# Side-chain replacements in a minibinder against a bacterial cupin superfamily barrel domain protein

The target is a bacterial cupin superfamily barrel domain protein.

Target sequence: MSSEHDMRHYPKSSLSFTDDVPGARQWAVSLDKTMLTYFEVDPNCRFESHTHESEQITMVLEGVLYFEQGPKVCAVQAGEVIAIPSNAPHAVFTKEAAVKAIDAWSPVMAKYR

Starting minibinder: SLSPREKAEELLAEAEAIAAEGEPFSPRTQKALDKAIEAAREALEAFGEDPDSEEDKMLLFRANSWFRQFLEYRKKDQQ

Co-folded model of the target and the binder:
């Protein structure tokens, strides 16, 4: 049995994808205060503008992920990072390339638990 | 004006009624319908007491997205 003080190792085989919106899937790992999600997003997928209390830091691992806030659009390339403050409105989308990305969340996002 | 819970209940009822009719759909269309039903049920199970919860709104959005995808695929399958 594991305890709250034990390190927890998640082999790749133990990480199962859950569908999000059409064209996107993720898995999540969380402690009490922090959460990591890994997303795979198909080309031409869009997450419409939204807000959330949790702070979000996204690192793009593969492809180009576009973040939109009002008229501002940031093209986040592989190896780059974008930080989304608490309650900052943003939309997210892909173009021709599929995307792999990780997100850090604090507090934990109930939607992904 | 319907609450997020009432909207999810309406979506689920509509999707389940369509499924109960037994119309055969293409594999992608059937998947989108099944995912809409699953997402709506998950939303209704997860909804809390705060009507302004952004997490609850995101769960409803996910269900709506799958149902819109179903409608789009069904229309394309008939063309």

All structures and binding effects described here come from computation rather than measurement.

## 1. Glu55→Phe and Trp66→Met

Both replacements sit in binder helix 3. The baseline, meaning the best design so far, is the starting sequence, which has no reliable docking position, so neither old residue has assignable contacts. Following these replacements, the target is predicted to be bound worse than by the baseline. The variant's placement is also uncertain, and the two effects cannot be separated.

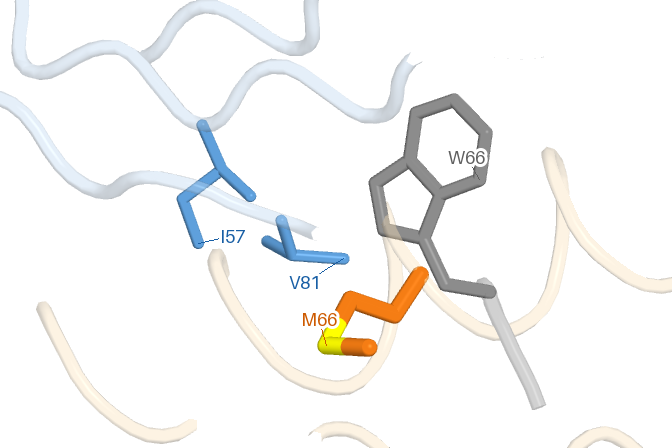
Trp66→Met near target Ile57 and Val81, with the old binder overlaid on the new pose (old side chain gray, new one orange, target residues blue). Dashes in these pictures mark polar contacts in a single prediction; the discussion ignores those that don't recur across predictions.

## 2. Leu59→Ser and Arg62→Met

Helix 3 exchanges a hydrophobic side chain for a small polar one and a charged one for a neutral one, at positions with no established partners. This variant's predicted affinity for the target decreases. It does not dock convincingly either, so contacts offer no explanation.

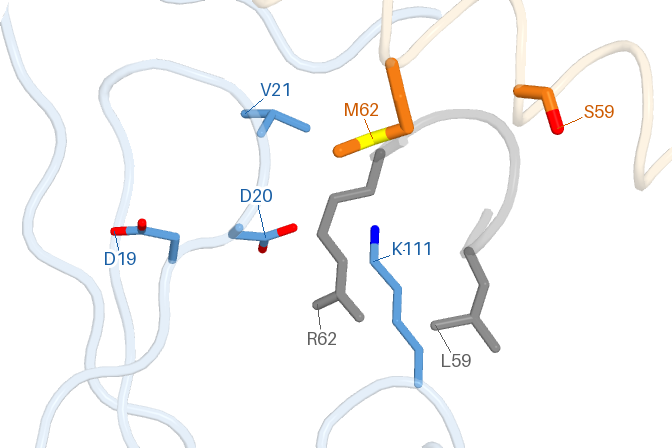
Arg62→Met and Leu59→Ser, with target Asp19, Asp20, Val21 and Lys111.

## 3. Arg62→Leu and Ser65→Thr

Binder Arg62 becomes aliphatic and Ser65, a turn further along, gains a methyl group. What they touch in the baseline is unknown. Basically, the pair pushes computed binding downward. With no dependable complex, neither replacement can be singled out.

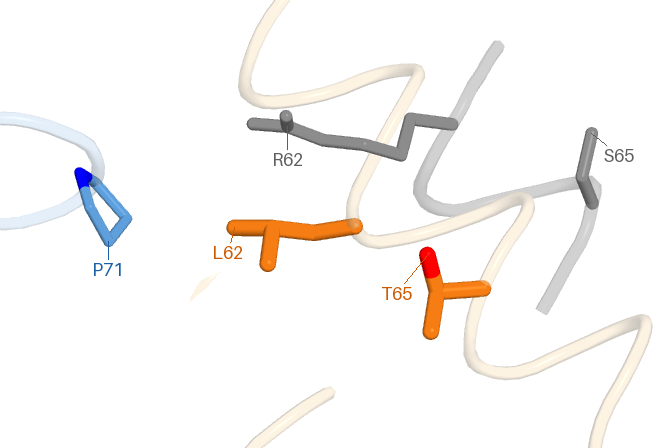
Arg62→Leu and Ser65→Thr near target Pro71, with the old binder overlaid on the new pose.

## 4. Phe61→Lys

An aromatic residue in helix 3, with no assignable contacts, becomes a flexible cation. Following Phe61→Lys, the target is expected to be bound about as well as by the baseline. The lysine hydrogen-bonds to the backbone of target Ser49, but that brings no clear net advantage, and Phe61 stays.

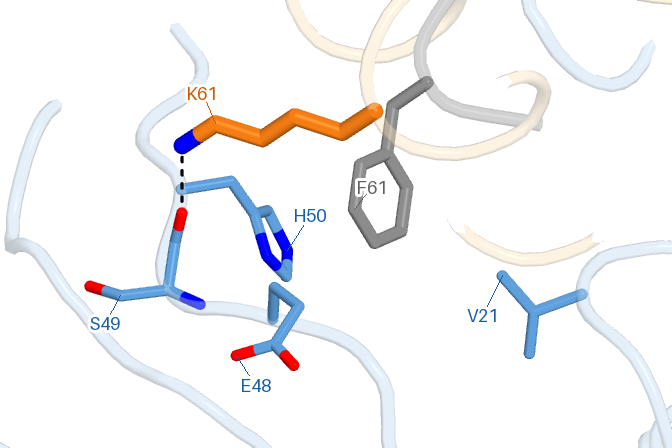
Phe61→Lys, with target Val21, Glu48, Ser49 and His50.

## 5. Glu54→Leu

This puts a hydrophobic residue in place of an acid near the start of helix 3, whose partners are undetermined. The variant's modelled affinity decreases. Its docking remains unresolved, leaving the reason open.

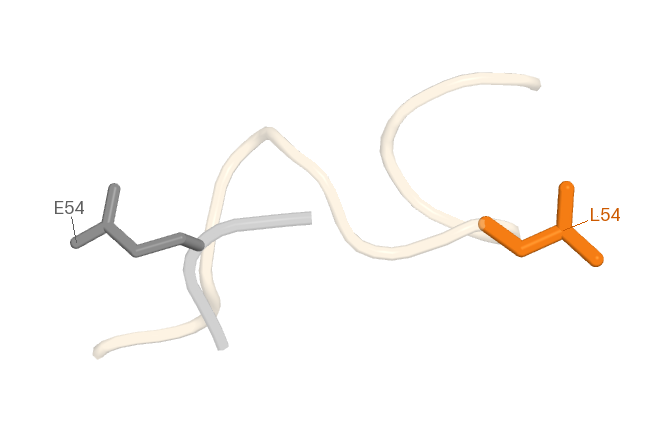
Glu54→Leu, with the old binder overlaid on the new pose and no target residue near enough to draw.

## 6. Gln69→Ser

Binder Gln69, later in helix 3 and likewise without known contacts, becomes a shorter polar residue. Basically, this pushes predicted binding downward. Lost reach or serine's lower helix propensity could matter, but there is no trustworthy complex to check against.

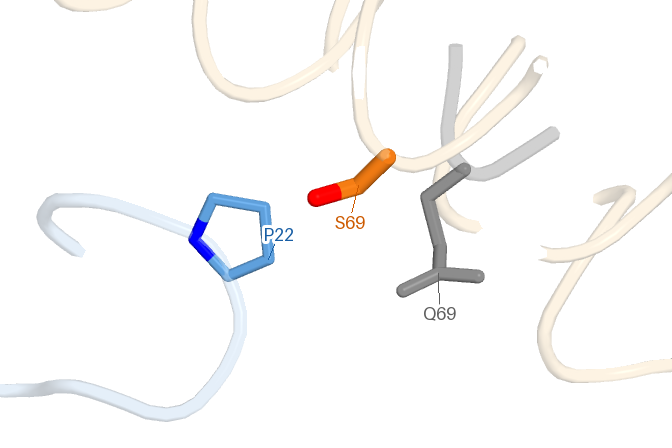
Gln69→Ser beside target Pro22.

## 7. Ala39→Phe

In helix 2, a methyl side chain with no assignable partner gains an aromatic ring. Following Ala39→Phe, the target is predicted to be bound far better than by the baseline, and this variant becomes the new baseline.

The binder now docks in a defined way, with Phe39 lying against target Asp19. The ring probably fills space that alanine cannot reach, helping to settle helices 2 and 3 onto the target.

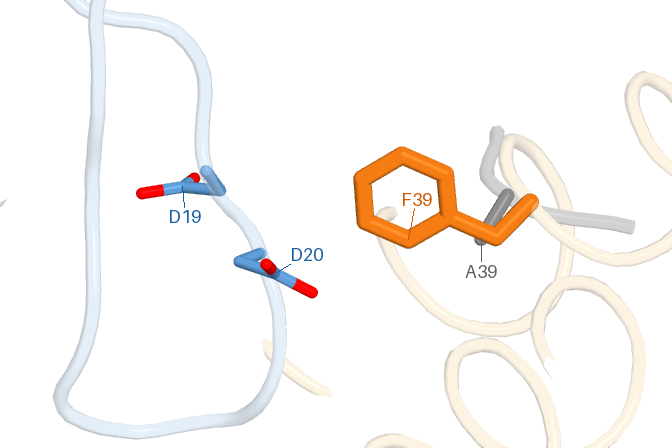
Ala39→Phe, with target Asp19 and Asp20.

## 8. Ser65→Ile

In the new baseline, Ser65 of helix 3 nestles against target Val21 and Pro22. With isoleucine there, predicted affinity decreases sharply, and the defined docking disappears. Although the neighbors are hydrophobic, the space probably cannot take a bulkier, branched side chain.

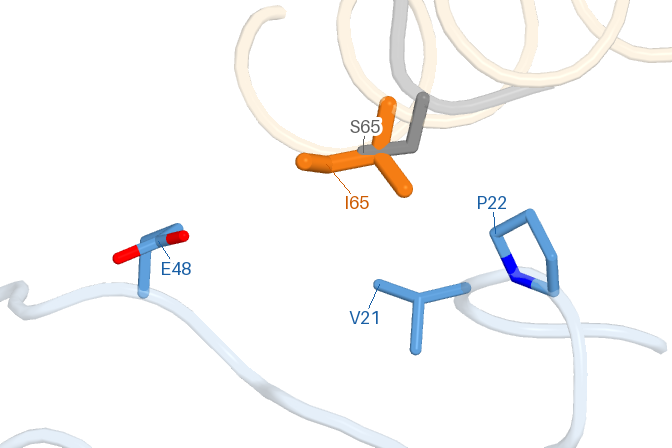
Ser65→Ile, with target Val21, Pro22 and Glu48.

## 9. Trp66→Leu

Binder Trp66 covers target Asp19, Val21 and Pro22 and hydrogen-bonds to the backbone of Asp20. Basically, leucine pushes computed binding steeply downward, leaving no reliable placement. It keeps hydrophobic character but lacks the indole's broad face and NH donor, either of which may be needed here.

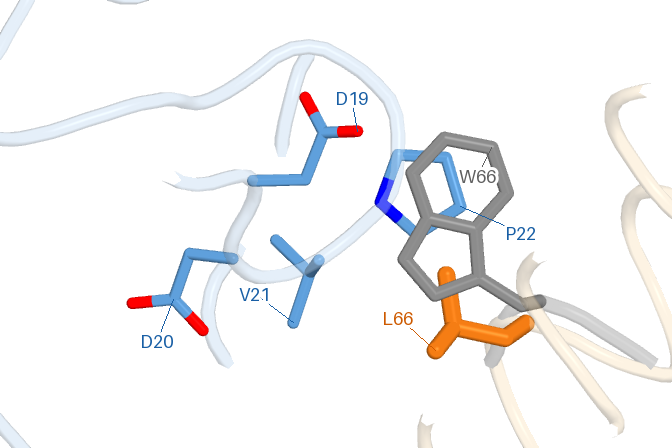
Trp66→Leu overlaid on the earlier pose, with target Asp19, Asp20, Val21 and Pro22.

## 10. Arg62→Glu

This reverses the charge of a helix 3 residue that rests against target Asp20 and Lys111. Following Arg62→Glu, the target is expected to be bound far worse than by the baseline. The complex becomes uncertain. Plausibly, target Asp19 and Asp20 repel the new carboxylate, while the shorter side chain also gives up packing.

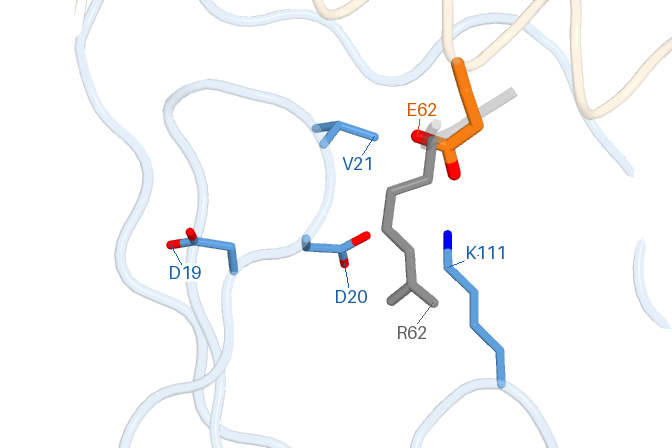
Arg62→Glu, with target Asp19, Asp20, Val21 and Lys111.

## 11. Trp66→Tyr

Another aromatic hydrogen-bond donor replaces the tryptophan lying along target Asp19 to Pro22. The variant's predicted affinity decreases greatly, and it finds no convincing position. Tyrosine's ring is smaller and its donor sits elsewhere. Together with the leucine result, this suggests that the site depends on the indole's particular geometry.

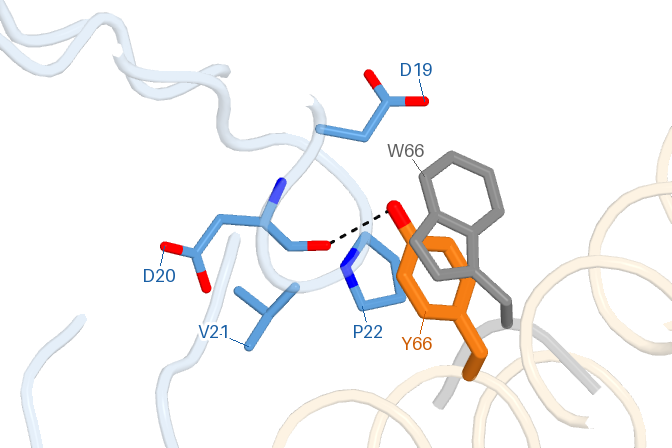
Trp66→Tyr, with target Asp19, Asp20, Val21 and Pro22.

## 12. Arg62→Trp

Here a large neutral ring replaces the binder arginine that touches target Asp20 and Lys111. Basically, this pushes modelled binding downward.

Trp62 keeps both partners, hydrogen-bonds to target Asp20 and reaches Tyr112, while binder Phe61 picks up target Phe47 and His50. However, binder Phe39 leaves target Asp19, and binder Ser65 leaves target Pro22. The rigid ring may shift the binder off more valuable contacts, and the missing charge may also count.

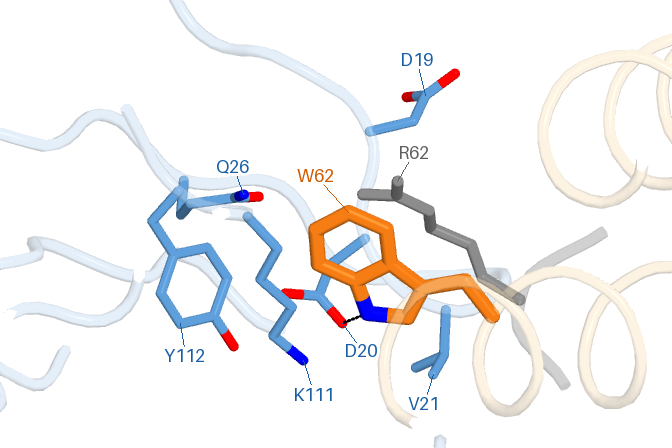
Arg62→Trp, with target Asp19, Asp20, Val21, Gln26, Lys111 and Tyr112.

## 13. Lys35→Pro

Lys35 in helix 2 lies against target Asp19 and forms a salt bridge with it. Following Lys35→Pro, the target is predicted to be bound far worse than by the baseline, with no well-defined complex. Proline removes the charge and a backbone NH, so it probably costs the salt bridge and also distorts the helix carrying Phe39.

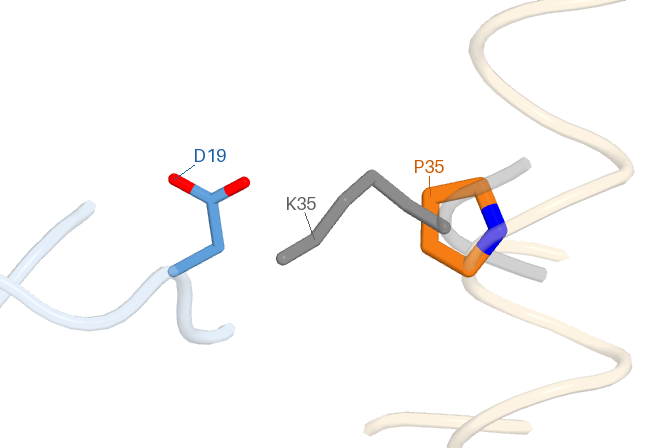
Lys35→Pro beside target Asp19.

## 14. Glu54→Gly

Binder Glu54 hydrogen-bonds to target Thr51, and glycine removes its side chain altogether. Computed affinity is roughly maintained, so the baseline keeps Glu54.

Gly54 has no lasting contact, and binder Ser65 loses target Pro22. Meanwhile, binder Glu55 meets target Ala110 and Lys111, and binder Phe61 meets target Phe47. These shifts may cancel out. The hydrogen bond looks dispensable, so the earlier leucine result may reflect leucine itself or the different baseline.

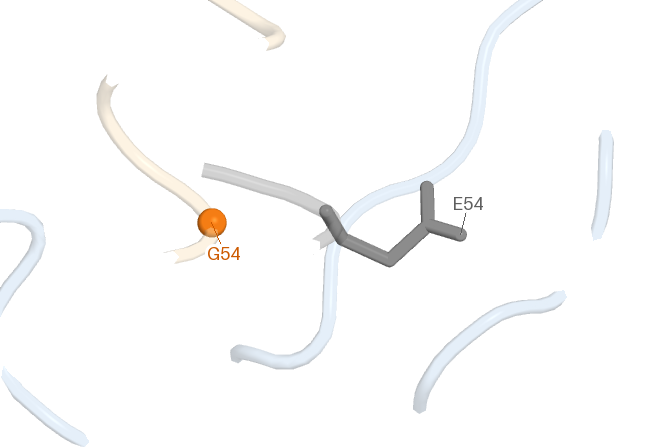
Glu54→Gly, with the old binder overlaid on the new pose and no target residue within drawing range.

## 15. Ser65→Tyr

A large ring replaces the binder serine beside target Val21 and Pro22, retaining a hydroxyl. Basically, this pushes predicted binding far downward, and the docking becomes unreliable. Crowding is the likely cause, consistent with isoleucine here and, less directly, with the pair that included threonine.

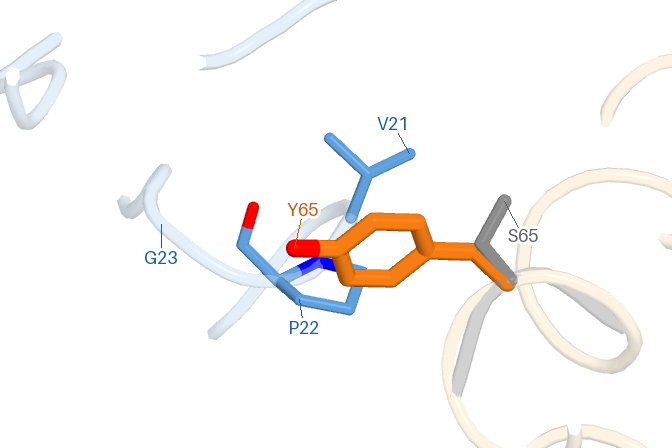
Ser65→Tyr overlaid on the earlier pose, with target Val21, Pro22 and Gly23.

## 16. Lys31→Tyr and Met58→Asn

Lys31 in helix 2 forms a salt bridge with target Asp19, while Met58 in helix 3 touches target His50 and Lys111. Following both replacements, the target is expected to be bound better than by the baseline, so they are carried forward with Phe39.

Tyr31 hydrogen-bonds to target Asp19, Asn58 hydrogen-bonds to the backbone of target Thr51, and binder Leu59 now reaches target Lys111. Neutral polar groups may suit these spots, but neither replacement is tested alone, so the gain belongs to the pair.

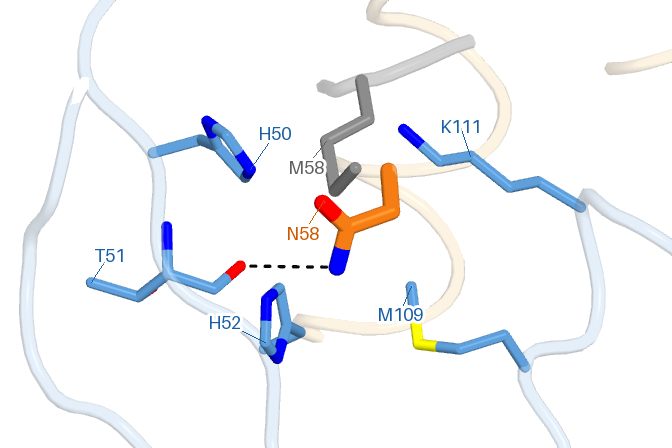
Met58→Asn, with target His50, Thr51, His52, Met109 and Lys111.

## 17. Leu59→Trp

Leu59 in helix 3, resting against target Lys111, becomes a larger aromatic residue. The variant's predicted affinity increases, and it takes over as the baseline.

Trp59 spans Ala110 and Lys111 in a target helix, where its flat ring probably covers more nonpolar surface. Binder Glu54 and Asn58 lose their hydrogen bonds to target Thr51, but binder Lys57 takes up that role, and Asn58 settles against target Met109.

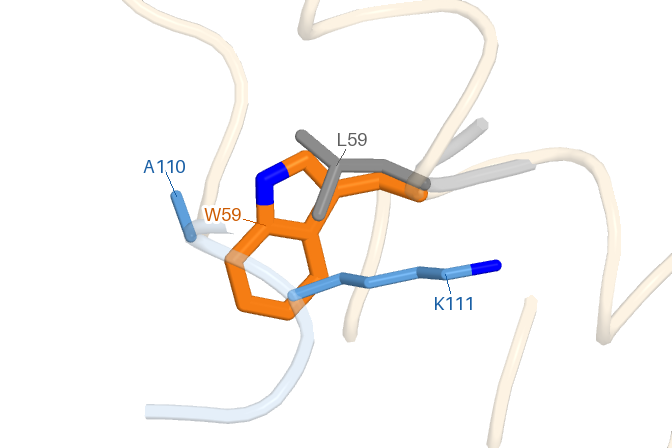
Leu59→Trp, with target Ala110 and Lys111.

## What the target wants from a binder

The best design combines Lys31→Tyr, Ala39→Phe, Met58→Asn and Leu59→Trp. It has a confidently modelled interface and is predicted to bind far better than the start.

Final sequence: SLSPREKAEELLAEAEAIAAEGEPFSPRTQYALDKAIEFAREALEAFGEDPDSEEDKNWLFRANSWFRQFLEYRKKDQQ

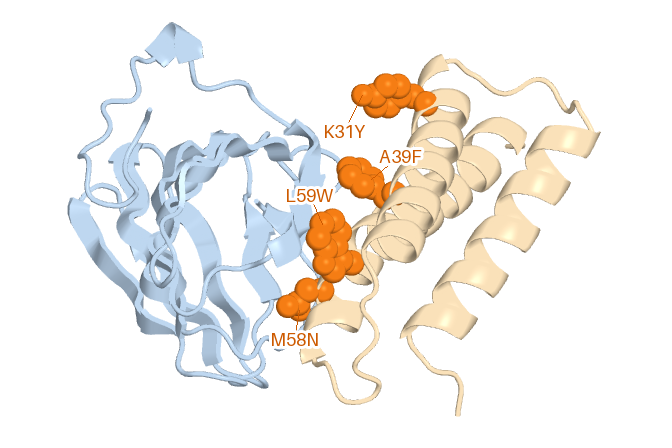
The whole final complex, with the target pale blue, the binder pale orange and side chains that differ from the start as orange spheres.

On binder helix 2, the predictions favor surrounding target Asp19 with an aromatic ring at 39, a salt-bridging lysine at 35 and a hydrogen-bonding tyrosine at 31, the last supported only together with Asn58.

On helix 3, they favor tryptophan at 66 along target Asp20 to Pro22, a small serine at 65 against target Val21, arginine at 62 beside target Asp20 and Lys111, and tryptophan at 59 over target Ala110 and Lys111. Binder Gln69 touches target Pro22, and binder Lys57, never varied, bonds to target Thr51. Binder Phe61 contacts target Val21, Phe47, Glu48 and His50, although lysine does about as well there in the starting design.

The predictions argue against bulk at binder position 65, smaller substitutes for Trp66, an acid or a bulky ring at 62, and proline at 35. Leucine at 54 and serine at 69 are also disfavored, though only the starting design tests them.